Minibinder design against a PIN-family toxin from Piscirickettsiaceae

This site poses a problem of mixed chemistry. Its leucines and phenylalanines offer nonpolar surface, but they lie among acidic and basic side chains, so a binder has to cover the greasy parts while accommodating charges of both signs. The target was a putative PIN-family toxin component of a toxin-antitoxin system from Piscirickettsiaceae, possibly a single domain of that protein. The binder was a helical miniprotein of 75 residues. All structures and binding outcomes here were computed, and none was measured.

Target sequence: MKIVCDTNVWLSALTSNQGASHVLVKWLFEQSSQLHCVSTPFIMELEDVLLRPKNRERMPQFLEQDLRRFIDDICCISNHQPIYFLWRPLIKDPKDDMVLELAVNAQADYLITFNIQDFKAIEGKFNFTLCTPKAFLQQQGVLK

Starting binder sequence: MSEELRRLLRAIAKIVERRGDPELRREFRDFIAAAEGASDEELKRELSRVIRILERIGGIAPYILRSILEAYMKQ

Predicted starting complex, target first:
């Protein structure tokens, strides 16, 4: 099984320990398999999102070095997907389109995001299942 | 020792290897040796050493793994 979690799913996991995103990240770190997929553009966007001052204010317990180490740890538990082909944008928001590109290139089974509406128009076009963190965990039997 | 705990300890071992200083890596090896053949009560005491190792490493991934281990110890 291969999954892609949107960068805001990772951010949400660090800003709240009570939500489905936090449970999902804990579940991913427990897995010995590299289920999550990343690409170089994805890692760059994730770094930008986590180090953004507005977002750092929501995570005052974490220093910049803590966040950079965490990005390295995400890479270690993830399958890195090189992007070999020219991608023509399908989604207006470039950040969401980059996540779509990764999910398609990796042949992911799931694209996990809060932005269901932004991806809804293209869901039937590709083989992945689009869902929220909560819905994914329910399907895996992690949440009821 | 349950298979769930073995998986968790393998994940913790990777973090200790990557982020732990030589003292912390030695302490984790000492934990592995002490945990072999330990009673349930002895294992709970030894798992507290792993909690302290993760606290001393610090950072987000050790914090996550510590949270999981603490939940396991409450069972």
């Amino acid at each position: 099984m291969k999954i892609v979690c949107d960068t805001n799913v990772w951010l949400s996991a660090l800003t709240s320990n009570q939500g489905a995103s936090h449970v999902l990240v804990k579940w991913l770190f427990e897995q010995s398999s590299q289920l999550h997929c990343v690409s170089t553009p994805f890692i760059m966007e994730l770094e930008d999102v986590l180090l953004r001052p507005k977002n750092r204010e929501r995570m005052p317990q974490f220093l910049e070095q803590d966040l950079r180490r965490f990005i390295d740890d995400i890479c270690c538990i993830s399958n890195h997907q090189p992007i070999y082909f020219l991608w023509r944008p399908l989604i207006k928001d470039p950040k969401d389109d980059m996540v779509l590109e990764l999910a398609v290139n990796a042949q992911a089974d799931y694209l996990i995001t809060f932005n269901i509406q932004d991806f809804k128009a293209i869901e039937g076009k590709f083989n992945f299942t689009l869902c929220t963190p909560k819905a994914f965990l329910q399907q895996q039997g992690v949440l009821k | 020792m349950s298979e769930e705990l073995r998986r968790l300890l393998r994940a913790i071992a990777k973090i200790v290897e990557r982020r732990g200083d030589p003292e912390l890596r030695r302490e984790f090896r000492d934990f592995i040796a002490a945990a072999e053949g330990a009673s349930d009560e002895e294992l709970k005491r030894e798992l507290s050493r792993v909690i302290r190792i993760l606290e001393r490493i610090g950072g987000i991934a050790p914090y996550i793994l510590r949270s999981i281990l603490e939940a396991y110890m409450k069972q």

In the starting model, binder helix 4 laid I60, A61, I64, L65 and I68 across a mostly helical surface that included target L14, K26, F29 and F70. From helix 1, binder R18 and R19 reached an acidic patch formed by target D72 and D73. Mutations always refer to the binder. Each variant was made from the running best, initially the starting design, and compared with it.

1. With A11P, I15M, I60D and I68T, predicted affinity fell. No reliable bound arrangement emerged, so only the old contacts offered clues. Binder I60 had sat among target L14, F62, D66, L67 and F70, where an aspartate would bring negative charge to largely nonpolar surroundings and an existing acid. Proline could also have disrupted helix 1. Either was a plausible cause, but the mutations were not separated.

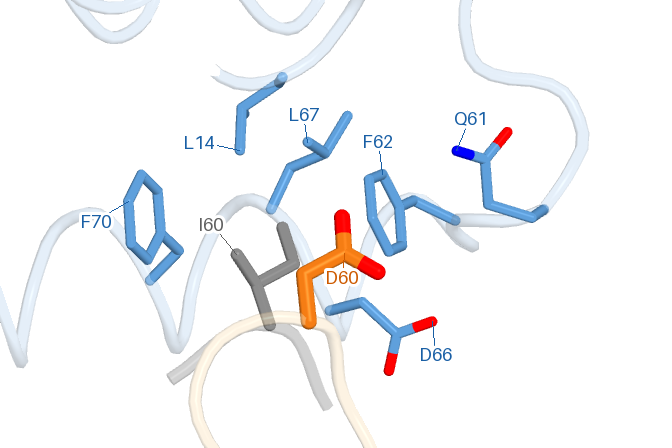
I60D, laid onto the earlier design's pose beside target L14, F62, D66, L67 and F70, with the old side chain gray, the new one orange and target residues blue. Throughout, dashed lines are the polar contacts of just the one model drawn; a bond that most other predictions lack is treated as absent in the text.

2. K14R, I15V and R19K together lowered predicted affinity, leaving the binder's placement uncertain. Binder K14 and I15 had only grazed the target, whereas R19 had formed salt bridges with target D72 and D73 and a hydrogen bond to the backbone of target R69. Lysine keeps the charge but may not have reproduced those bonds, although the other mutations could have contributed.

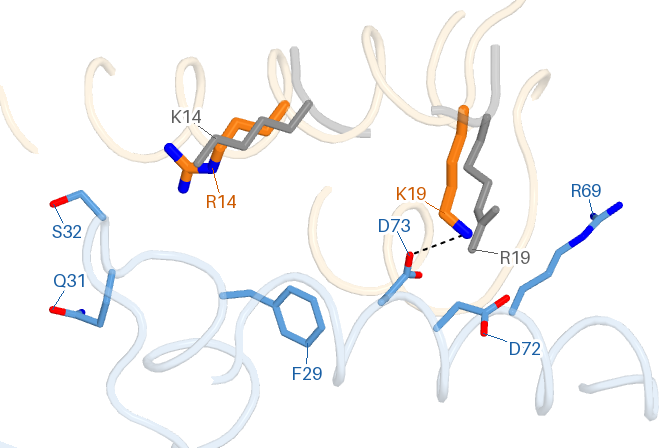
R19K and K14R, with target F29, Q31, S32, R69, D72 and D73.

3. The next variant combined R18I, I64L and S67A, and predicted affinity dropped. The model could not settle on a complex. Isoleucine could not replace binder R18's salt bridge to target D73, nor alanine the hydrogen bond from binder S67 to target K26. I64L meanwhile reshaped a side chain that had rested against target K26, F29 and F70. Any of these might have mattered.

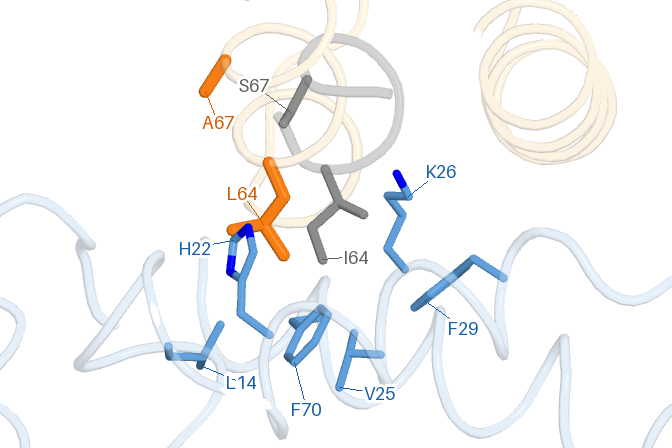
I64L and S67A, near target H22, K26, F29 and F70.

4. R18Y alone reduced predicted affinity. The arginine had paired with target D73 and lain against target C76, while the tyrosine variant had no dependable binding mode. A neutral ring cannot form that salt bridge, which suggested that positive charge was useful at this edge of the site.

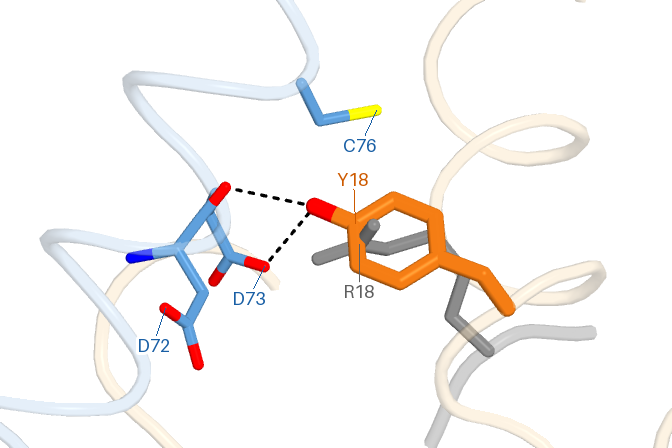
R18Y, with target D72, D73 and C76.

5. Predicted affinity fell when A61M, I64V, L65A and S67D were introduced together, and no trustworthy complex remained. Binder A61, I64 and L65 had all touched target F29. Enlarging the first while shrinking the others probably spoiled the fit around that ring, though the altered hydrogen-bonding partner for target K26 at binder position 67 could also have played a part.

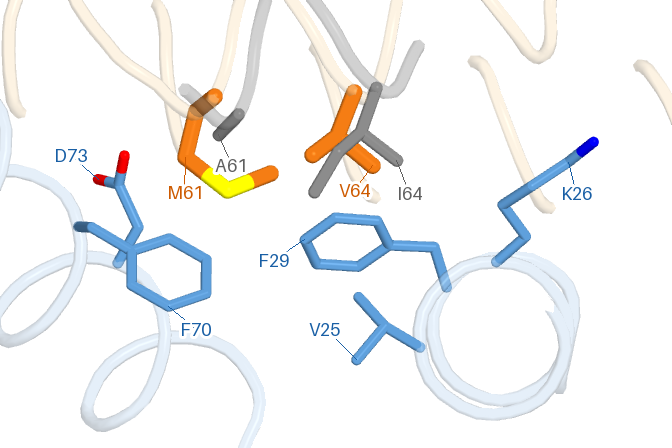
A61M and I64V, among target V25, K26, F29, F70 and D73.

6. The single mutation I60F lowered predicted affinity and left the docking unresolved. Phenylalanine is hydrophobic, like the isoleucine that had nestled among target L14, F62, L67 and F70, so the likely difficulty was shape. A broad, rigid ring may not have fitted a space suited to a compact branched chain.

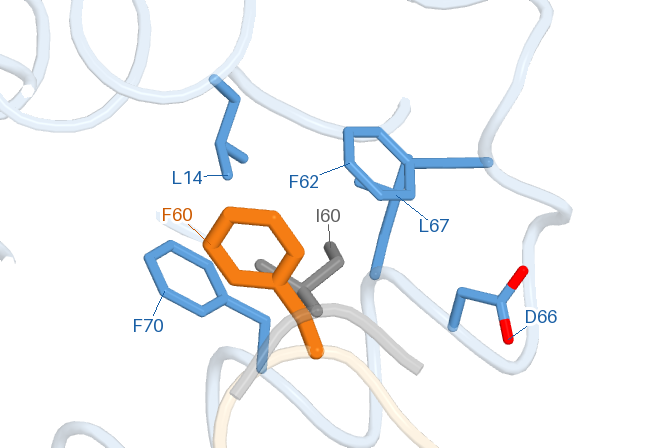
I60F, surrounded by target L14, F62, D66, L67 and F70.

7. On its own, A61V brought predicted affinity down. The alanine had lain against target F29 and D73, and with valine the binder could no longer be placed with confidence. Helix 4 may have approached the target too closely here to admit even a small branched side chain.

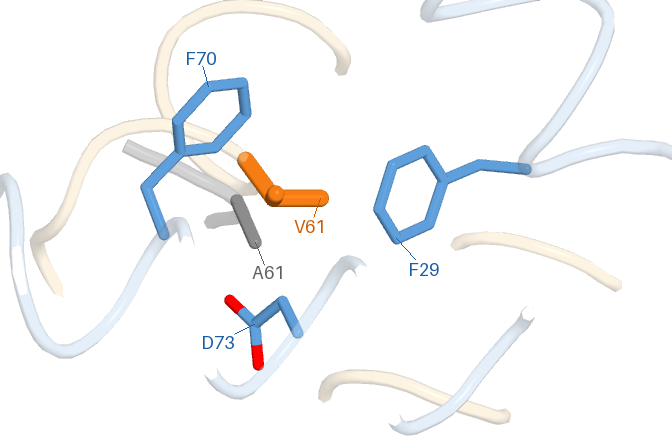
A61V, next to target F29, F70 and D73.

8. With I60W, predicted affinity declined, and no convincing complex was found. Tryptophan is larger still than phenylalanine, and its result supported the inference that the hollow lined by target L14, F62, L67 and F70 had little room for an aromatic ring.

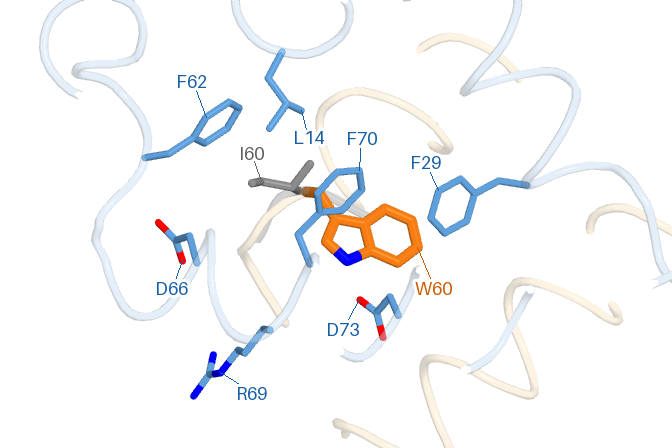
I60W, laid onto the earlier design's pose near target L14, F29, F62, D66 and F70.

9. Combining I15P, R18Q and I60K made predicted affinity fall, with no credible bound structure. Each mutation had a possible cost: proline interrupted the backbone hydrogen bonding of helix 1, glutamine removed the charge that had paired with target D73, and lysine put a charge into the mostly nonpolar hollow. Their shares could not be distinguished, and the starting design remained the running best.

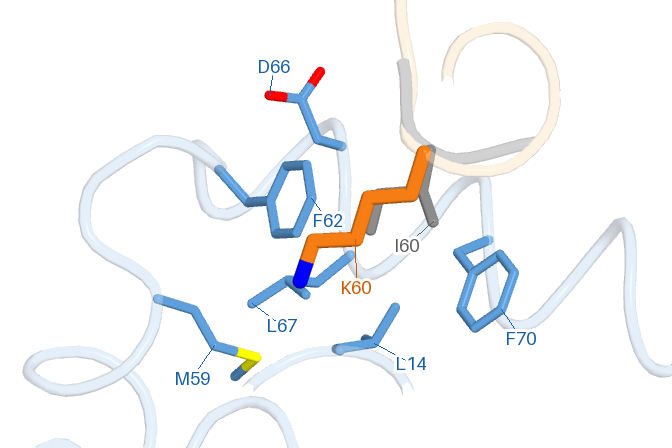
I60K, laid onto the earlier design's pose near target L14, F62, D66, L67 and F70.

10. With A71D, predicted affinity rose. The alanine on helix 4 had made no lasting contact with the target, whereas the aspartate formed a salt bridge with target K26. The gain probably came from giving that lysine a counter-charge at a previously unused position. This variant became the running best.

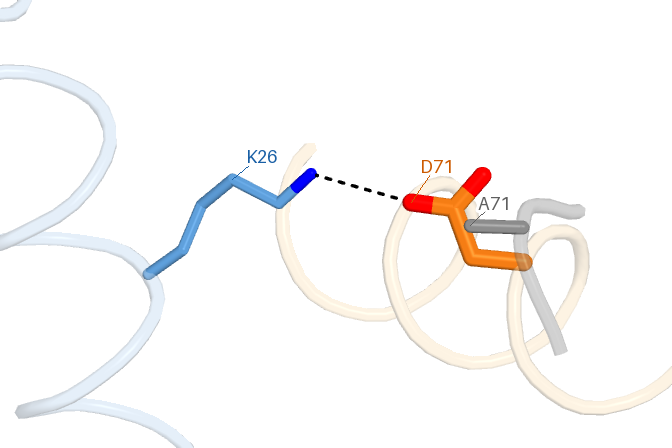
A71D, with target K26.

11. S67E raised predicted affinity. The serine had hydrogen-bonded to target K26, and the longer glutamate bonded to target H22 instead. With binder D71 already serving the lysine, this plausibly extended the polar contacts along helix 4 at little cost. The mutation was carried forward.

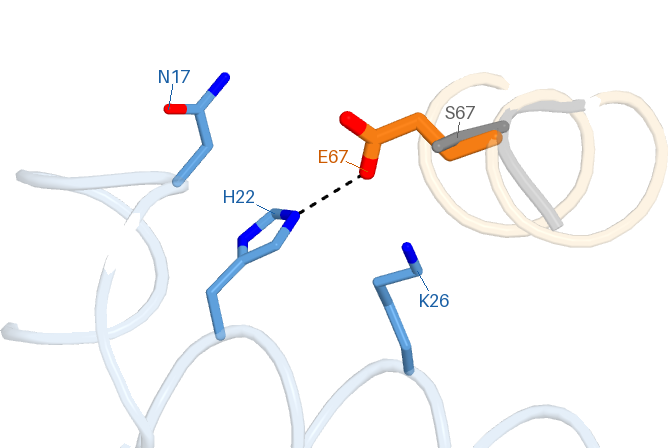
S67E, with target N17, H22 and K26.

12. After R7M, A11S and E67D, predicted affinity fell. Binder R7 had hydrogen-bonded to the backbone of target E30 and touched target E30, Q31 and S32, but methionine kept only the S32 contact. The shorter acid at binder position 67 exchanged the bond to target H22 for a salt bridge with target K26. New hydrogen bonds appeared, from binder S11 to the backbone of target F29 and from binder R18 to that of target D72, but they apparently did not offset the losses. The variant was set aside.

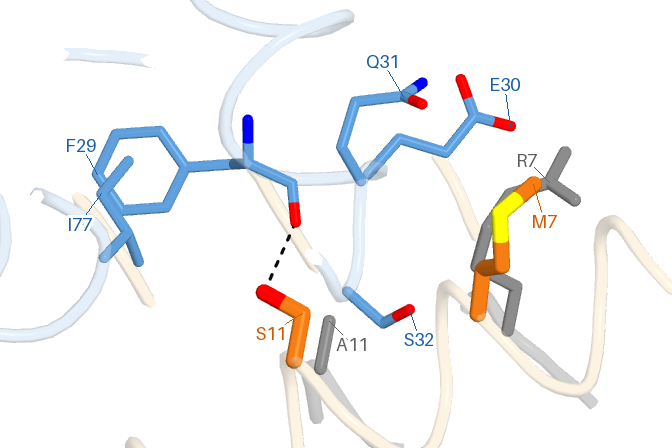
R7M and A11S, with target F29, E30, Q31 and S32.

13. Predicted affinity rose with R19W. The arginine had paired with target D72 and D73, but it had also held its positive charge close to target R69. Tryptophan lay against R69 and D73 and hydrogen-bonded to the latter. Relief of repulsion, together with a broad contact surface, probably outweighed the lost salt bridges. Elsewhere, binder Y63 gained a hydrogen bond to target N17. The tryptophan was retained.

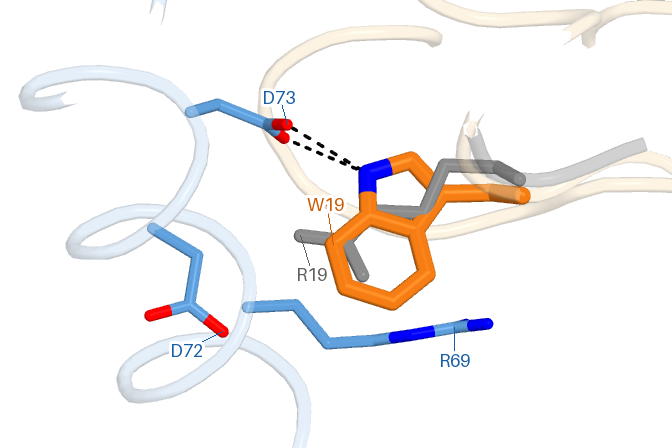
R19W, with target R69, D72 and D73.

14. R52E left predicted affinity essentially unchanged. Neither side chain at this helix 3 position made a persistent contact with the target, which likely explained why reversing the charge mattered so little. The running best kept its arginine.

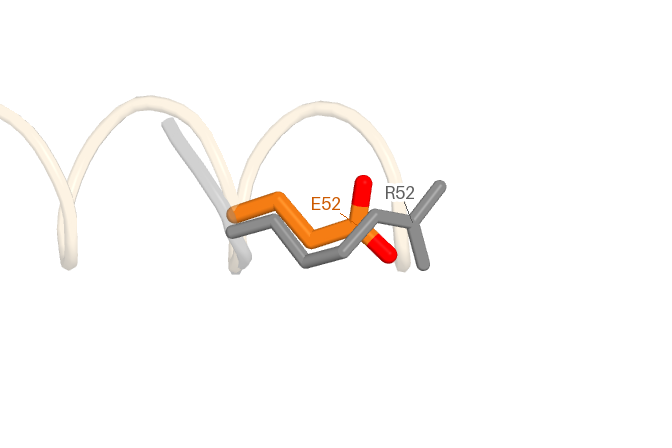
R52E, with no target residue near enough to be drawn.

15. R18K, F28M, I64F and I68A were tried together, and predicted affinity increased. Binder I64 had been touching target K26 and F70, and phenylalanine also reached target L14, H22 and V25. Binder K18 kept the salt bridge to target D73 and added a hydrogen bond to the backbone of target D72. Binder A68 still met target K26 and E30, while M28 stayed off the interface. In addition, binder E67 gained a salt bridge to target K26 and binder R7 made further contact with target E30 and Q31, though the bond from binder Y63 to target N17 disappeared. Wider nonpolar coverage was one possible explanation, but no mutation was isolated. All four were kept.

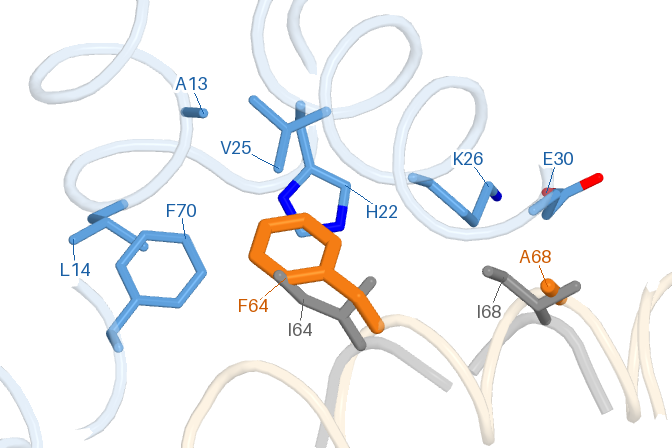
I64F and I68A, among target L14, H22, V25, K26, E30 and F70.

16. The combination of A11N, I57V and Y63Q lifted predicted affinity. Where alanine had just brushed target F29, binder N11 hydrogen-bonded to the backbone of target F29, E30 and Q31. An amide suits the backbone groups exposed where a helix gives way to a loop. Binder V57 and Q63 made little or no contact, and binder E67 lost its salt bridge to target K26. The new bonds may have helped, but the credit belonged to the set, which became the running best.

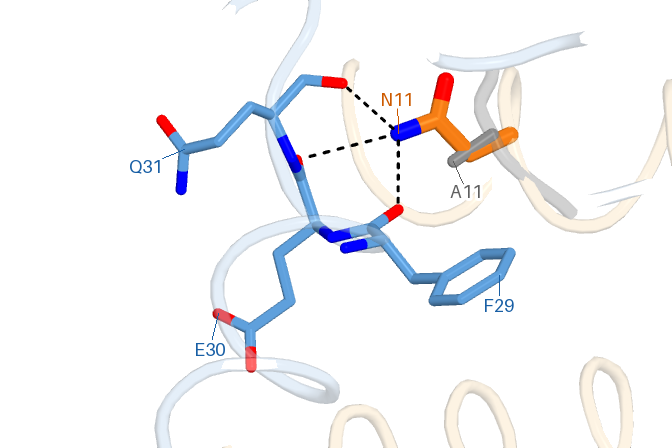
A11N, with target F29, E30 and Q31.

17. With N11Q, Q63L and F64L, predicted affinity held about level. Binder Q11 lost the backbone hydrogen bonds and merely rested against target E30. Binder L64 gave up target L14, H22 and V25, kept K26 and F70, and picked up F29, while binder L63 made fuller contact with target F62. The new nonpolar contacts may have balanced the losses, or binder N11 and F64 may have mattered less than their contacts implied. The running best was unchanged.

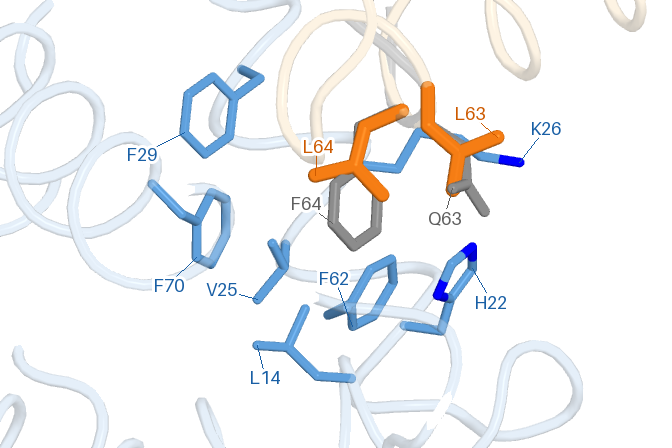
F64L and Q63L, near target L14, H22, K26, F29, F62 and F70.

18. L65F, E67K and A68D sent predicted affinity down sharply, and the model no longer placed the binder reliably. Phenylalanine may have crowded target F29, which binder L65 had touched. Lysine replaced the acid bonded to target H22 and brought positive charge near target K26, while aspartate placed negative charge beside target E30. These explanations were inferred from the old contacts and could not be separated.

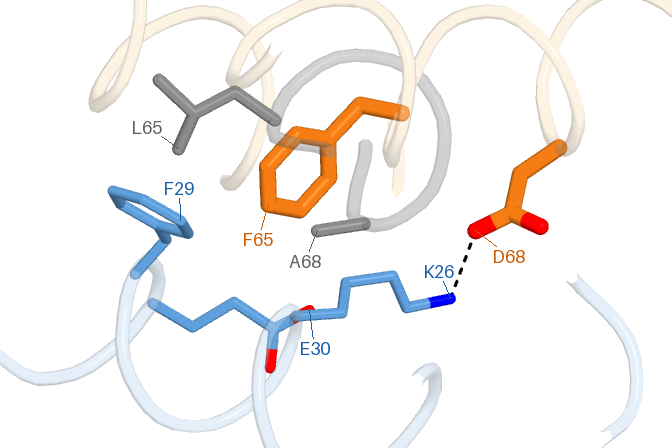
L65F and A68D, with target K26, F29 and E30.

The best design overall was variant 16. Its predicted affinity was far above that of the starting design, and its interface was modelled with confidence. It carried A11N, R18K, R19W, F28M, I57V, Y63Q, I64F, S67E, I68A and A71D.

Final binder sequence: MSEELRRLLRNIAKIVEKWGDPELRREMRDFIAAAEGASDEELKRELSRVIRILERVGGIAPQFLREALEDYMKQ

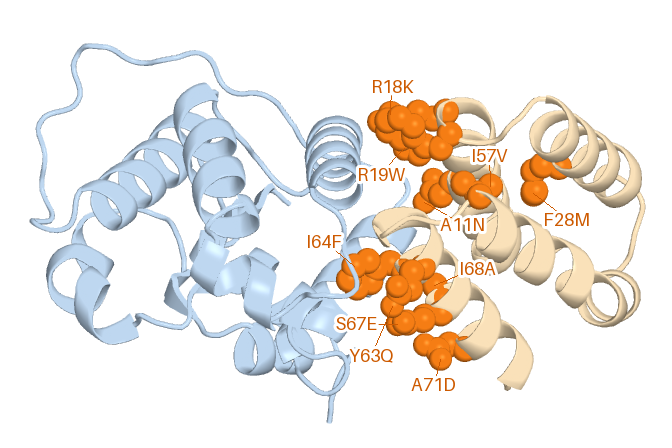
The final complex, with the target pale blue, the binder pale orange and side chains that differ from the start shown as orange spheres.

For this target, the predictions favored a closely fitted nonpolar core on binder helix 4. Position 60 suited isoleucine, among target L14, F62, L67 and F70, and position 61 suited alanine, against target F29 and D73. Binder L65 also covered target F29. Position 64 accepted phenylalanine or leucine, depending on the accompanying mutations, and alanine sufficed at position 68. Beside this core, the predictions favored acids: binder D71 for target K26, and binder E67 for target H22.

On helix 1, they favored a positive side chain at position 18, facing target D72 and D73, and tryptophan at position 19, where target R69 adjoined those acids. Binder R7 and N11 bonded to the target backbone around E30, although neither was tested alone.

The clearest things to avoid, each predicted to weaken the starting design's binding by itself, were aromatic rings at binder position 60, valine at 61 and tyrosine at 18. Proline in helix 1, a charge at position 60, and like charges facing target K26 or E30 were also suspect, but appeared only alongside other mutations.